# Antibody replacements against an HMA domain-containing protein

The target is an HMA domain-containing protein from the Microgenomates group.

Target sequence: MNNGQDNKPKVLRFSIKGMHCPSCAILIESDLEDAGVKVSCSYAKQLLEVETPFRSQASEGQAETEKTVKKVVEDLGYKIEAL

Starting antibody Fv, with each chain numbered sequentially: VH: QVQLQESGPGLVKPSETLSLTCTVSGGSSISSNHLWGWIRQPPGKGLEWIGSIDYEGITYYNPSLKSRVTISVDTSKNQFSLKMNSMTAADTAVYYCARVLTGYDEFTGRFIDFLIRYWGQGTLVTVSS VL: QSALTQPPSVSGAPGQRVAISCTGSSANTIDGNFVHWYQQLPRTAPKLLIYGNSEKLSGVPDRFSGSQSGTSASLVITGLQPEDEADYFCQSWDTRLGALVFGTGTKVTVL

Every structure and binding outcome here is a computed prediction, not a measurement.

## Trial 1: heavy Leu101 to Val and light Phe34 to Tyr

Predicted engagement of the target wanes, so the starting design remains the baseline. There, heavy Leu101 rests against target Leu27 and Ser30, and light Phe34 against target Cys21 and Pro22. The variant cannot be placed reliably, so its contacts offer no explanation.

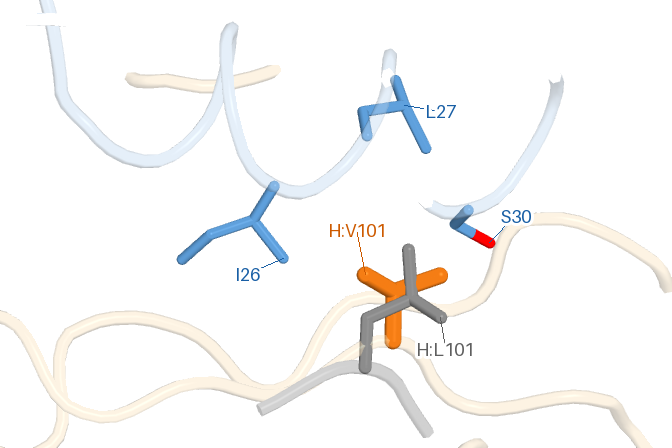
Heavy Leu101 (gray) to Val (orange), with target Ile26, Leu27 and Ser30 (blue). Here and below, any dashes link polar atoms that lie close in one sampled model; a bond that most other predictions lack is treated as absent in the text.

## Trial 2: light Glu55 to Met

This replacement is predicted to benefit binding and enters the baseline. Glu hydrogen-bonds to the target His20 backbone and lies against target His20, Cys21 and Cys24. Met instead meets target Tyr78, whose ring plausibly suits a flexible, nonpolar neighbor.

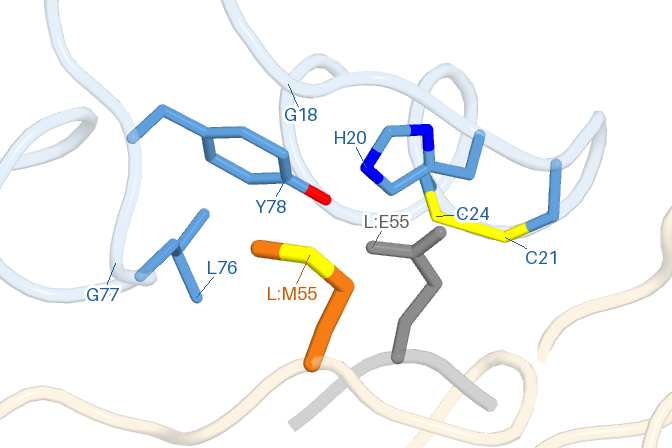
Light Glu55 to Met, with target His20, Cys21, Cys24 and Tyr78.

## Trial 3: heavy Leu101 to Tyr and heavy Gly103 to Phe

If these replacements go ahead, the baseline is expected to be the better binder, so it stays. Heavy Tyr101 adds a hydrogen bond to target Ser30 but gives up target Ile26, while heavy Phe103 leans on target Pro22, which Gly only grazes. The rings may be too bulky for this helix face, though neither is tested alone.

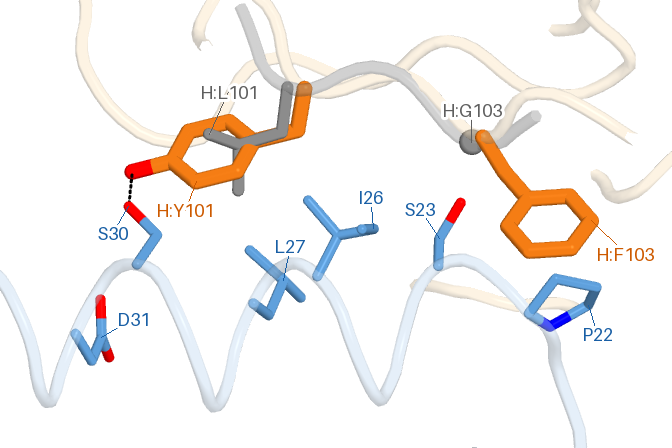
Heavy Leu101 to Tyr and Gly103 to Phe, with target Pro22, Ile26, Leu27 and Ser30.

## Trial 4: heavy Arg99 to Asn and heavy Gly103 to Phe

The computed binding verdict is unfavorable, and both are dropped. Heavy Arg99 forms a salt bridge with target Asp34 and a hydrogen bond to target Ser30; the shorter, neutral Asn finds no lasting partner. Heavy Phe103 reaches target Pro22 and Ile26, but this apparently fails to compensate and may carry its own cost.

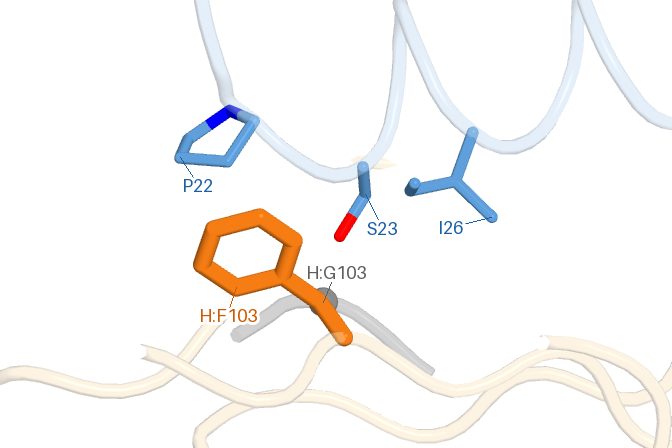
Heavy Gly103 to Phe, with target Pro22, Ser23 and Ile26.

## Trial 5: light Lys56 to Val and light Leu57 to Arg

Given this pair, expected binding is essentially unaltered, and the baseline stands. Light residue 56 only skims target Leu76 and Gly77 either way. Light Arg57 loosens the contact Leu makes with target Leu76, suggesting that this edge contributes little.

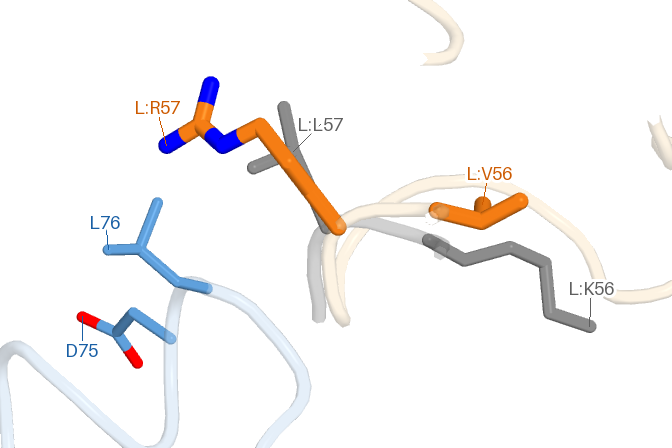
Light Lys56 to Val and Leu57 to Arg, with target Asp75 and Leu76.

## Trial 6: light Tyr51 to Ser

Carrying Ser, the binder is impaired in predicted binding, so Tyr stays. This framework Tyr nestles against target Cys24, Leu27 and Tyr78, hydrogen-bonding to target Tyr78 and the Leu76 backbone. Ser merely brushes target Ser23 and Leu27; its hydroxyl probably lacks the reach that the ring provides.

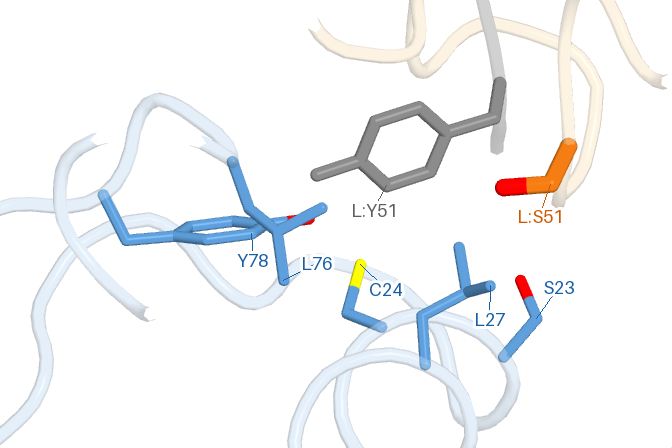
Light Tyr51 to Ser, with target Cys24, Leu27, Leu76 and Tyr78.

## Trial 7: heavy Arg117 to Asn and light Tyr51 to Leu

Modeled engagement of the target weakens, and neither replacement is kept. Heavy Asn117 loses the salt bridge to target Asp31. Light Leu51 still contacts target Leu27 but cannot supply Tyr's hydrogen bonds, and light Ser58 lets go of target Asp75. Any of these losses could contribute.

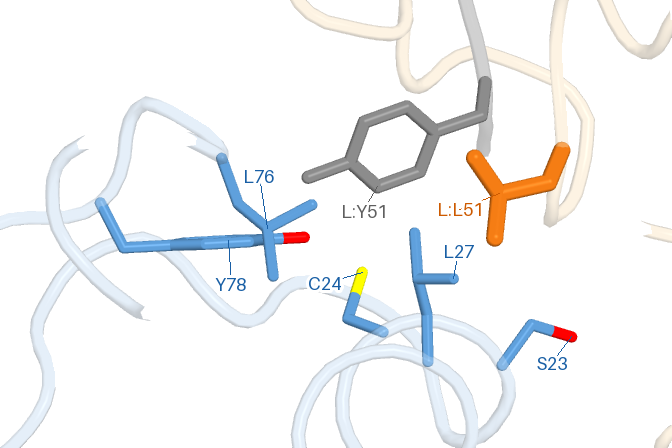
Light Tyr51 to Leu, with target Ser23, Leu27 and Tyr78.

## Trial 8: heavy Ser28 to Gln and heavy Tyr104 to Asn

The pair is predicted to be roughly neutral for binding and is not adopted. Heavy Gln28 retains the hydrogen bond to target Asp34 and adds packing against target Glu33 and Asp34, without evident benefit. Heavy residue 104 scarcely reaches target Pro22 in either form.

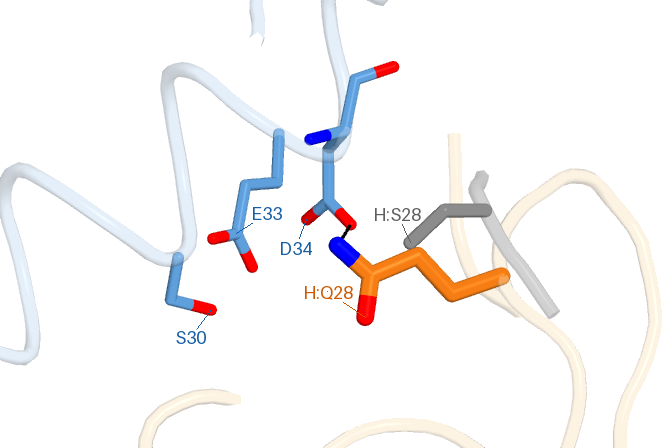
Heavy Ser28 to Gln, with target Ser30, Glu33 and Asp34.

## Trial 9: heavy Ile112 to Leu

With this replacement, the baseline is about matched in predicted binding, and Ile stays. Both isomers sit against target Pro22, so the branching of this nonpolar side chain seems unimportant.

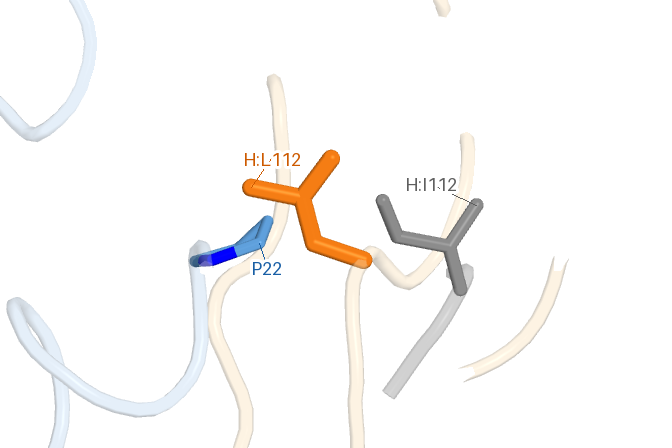
Heavy Ile112 to Leu beside target Pro22, with the old binder overlaid on the new pose.

## Trial 10: heavy Leu115 to Phe and light Phe34 to Glu

The predicted binding verdict is favorable, and both join the baseline. Heavy Phe115 spreads across target Ser23, Ile26 and Leu27, where Leu covers only the last. Light Glu34 trades packing against target Cys21 and Pro22 for a hydrogen bond to target Ser23. Broader nonpolar coverage, the new polar bond or both may be responsible.

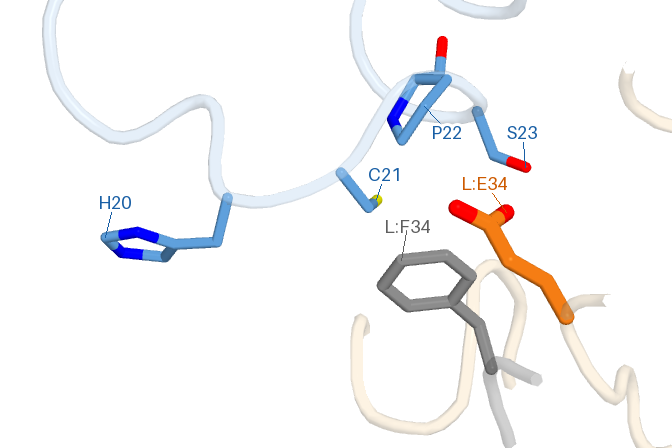
Light Phe34 to Glu, with target Cys21, Pro22 and Ser23.

## Trial 11: heavy Thr102 to Ala

Given Ala, the model expects much the same binding, so the baseline holds. Both residues only graze target Ile26, which suggests that Thr's hydroxyl does little for binding.

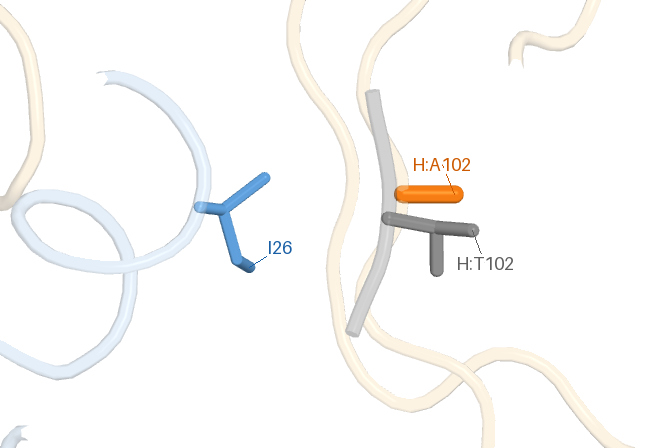
Heavy Thr102 to Ala, with target Ile26.

## Trial 12: heavy His34 to Lys and heavy Asp113 to Arg

Carrying both, the binder improves in predicted binding and becomes the baseline. Heavy His34 hydrogen-bonds to target Ser30; Lys bonds to that residue's backbone and forms salt bridges with target Glu33 and Asp34. Heavy Arg113 exchanges Asp's hydrogen bond to target Ser23 for packing against target Pro22 and Ile26, while light Glu34 gains a bond to the target Ser23 backbone. Charge complementarity is a plausible explanation, but neither replacement is isolated.

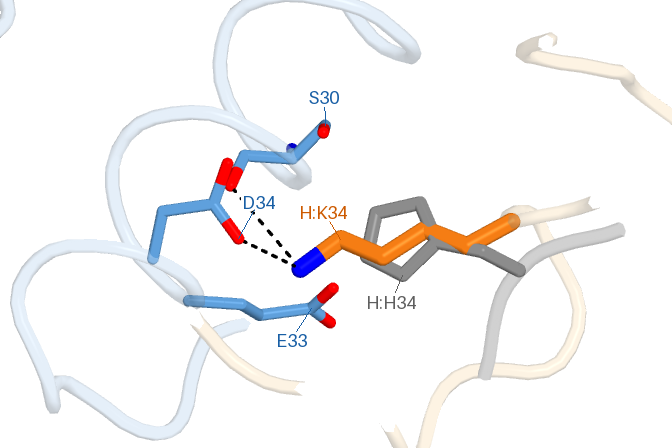
Heavy His34 to Lys, with target Ser30, Glu33 and Asp34.

## Trial 13: heavy Thr102 to Ile

Computed engagement of the target declines, and Thr is retained. Both side chains hardly reach target Ile26, so local contacts do not explain this. Heavy Ser28 and Lys34 lose hydrogen bonds to target Asp34 and Ser30, respectively; since Ala is tolerated, extra bulk may be shifting the loops.

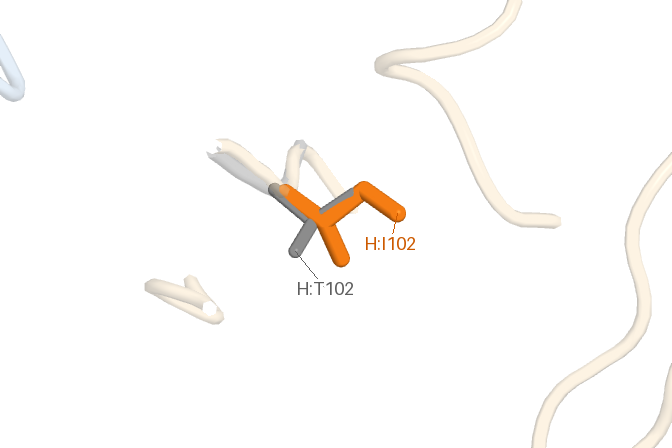
Heavy Thr102 to Ile, with no target residue near enough to draw.

## Trial 14: light Glu34 to Thr

This replacement is predicted to be strongly detrimental to binding and is discarded. Thr still hydrogen-bonds to the target Ser23 side chain and meets target Cys21, but loses the bond to the Ser23 backbone. Heavy Arg113 also leaves target Pro22 and Ile26. Backbone NH groups are exposed at the start of a helix, so Glu's carboxylate probably suits this spot better than a short, neutral group.

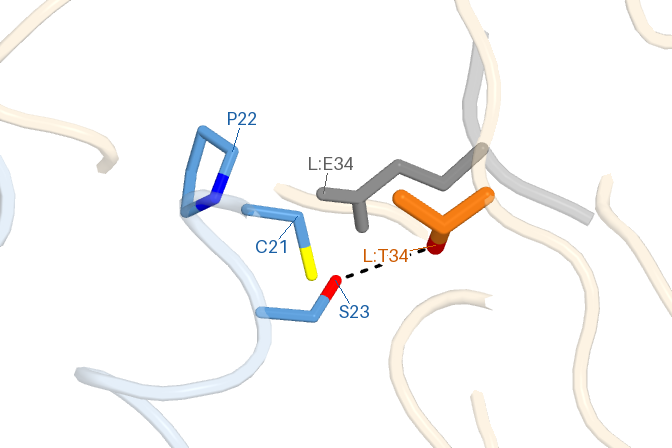
Light Glu34 to Thr, with target Cys21, Pro22 and Ser23.

## Trial 15: light Glu34 to Leu and light His36 to Tyr

Against this variant, the baseline is predicted to be by far the better binder, and it stays. Light Leu34 forfeits Glu's hydrogen bonds to target Ser23, and heavy Arg113 again disengages. Light Tyr36 hydrogen-bonds to target Ser23, which His only brushes, but apparently cannot substitute for the carboxylate.

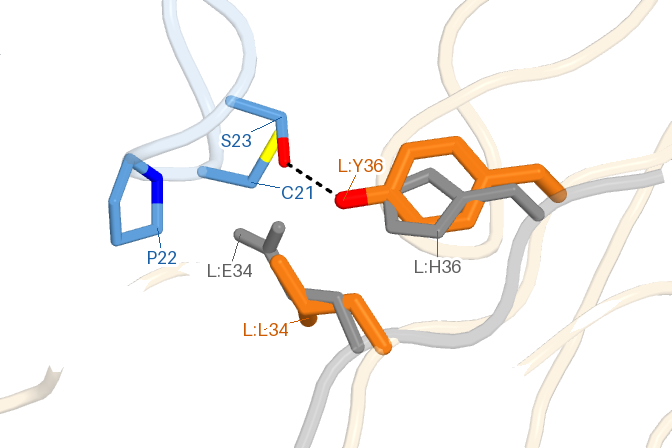
Light Glu34 to Leu and His36 to Tyr, with target Cys21, Pro22 and Ser23.

## Trial 16: heavy Phe115 to Leu and light Lys56 to Arg

The modeled binding verdict is about neutral, leaving the baseline in place. Heavy Leu115 gives up most of Phe's contact with target Ser23, Ile26 and Leu27, perhaps offset by heavy Ile112 settling onto target Pro22 and Ile26. Light residue 56 remains marginal beside target Leu76. This hints that light Glu34 matters more than heavy Phe115.

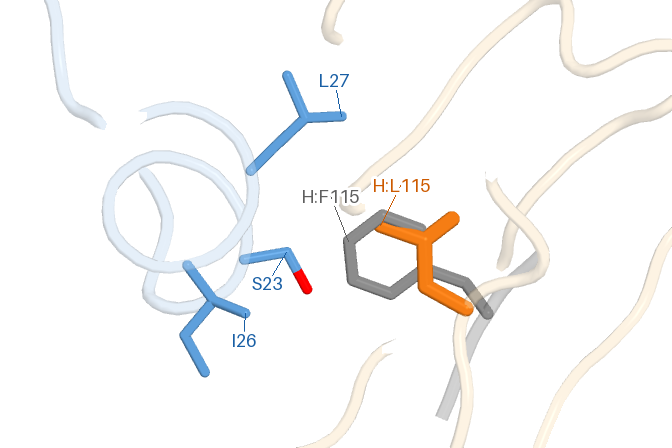
Heavy Phe115 to Leu, with target Ser23, Ile26 and Leu27.

## The final design

The best design comes from trial 12 and is predicted to bind far better than the start, with a confidently modeled interface. It carries heavy His34 to Lys, Asp113 to Arg and Leu115 to Phe, plus light Phe34 to Glu and Glu55 to Met.

Final sequence: VH: QVQLQESGPGLVKPSETLSLTCTVSGGSSISSNKLWGWIRQPPGKGLEWIGSIDYEGITYYNPSLKSRVTISVDTSKNQFSLKMNSMTAADTAVYYCARVLTGYDEFTGRFIRFFIRYWGQGTLVTVSS VL: QSALTQPPSVSGAPGQRVAISCTGSSANTIDGNEVHWYQQLPRTAPKLLIYGNSMKLSGVPDRFSGSQSGTSASLVITGLQPEDEADYFCQSWDTRLGALVFGTGTKVTVL

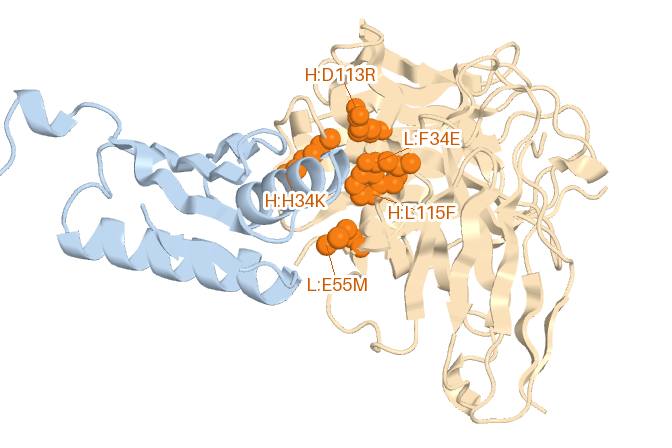
The final complex, with the target pale blue, the binder pale orange and side chains that differ from the start as orange spheres.

## What this target wants from a binder

The predictions most clearly favor three light-chain features: a carboxylate at 34 bonding to target Ser23, Tyr at 51 spanning target Cys24, Leu27 and Tyr78, and nonpolar Met at 55 beside target His20, Cys24 and Tyr78.

Paired replacements suggest that the target's acidic Asp31, Glu33 and Asp34 prefer long, positive partners, here heavy Lys34, Arg99 and Arg117. Target Pro22, Ile26 and Leu27 take packing from heavy Leu101, Arg113 and Phe115, although the ring at 115 appears optional.

The predictions disfavor short, neutral substitutes for light Glu34 or the salt-bridging arginines, removal of the light Tyr51 ring, and the bulkier residues tried at heavy 101 to 103.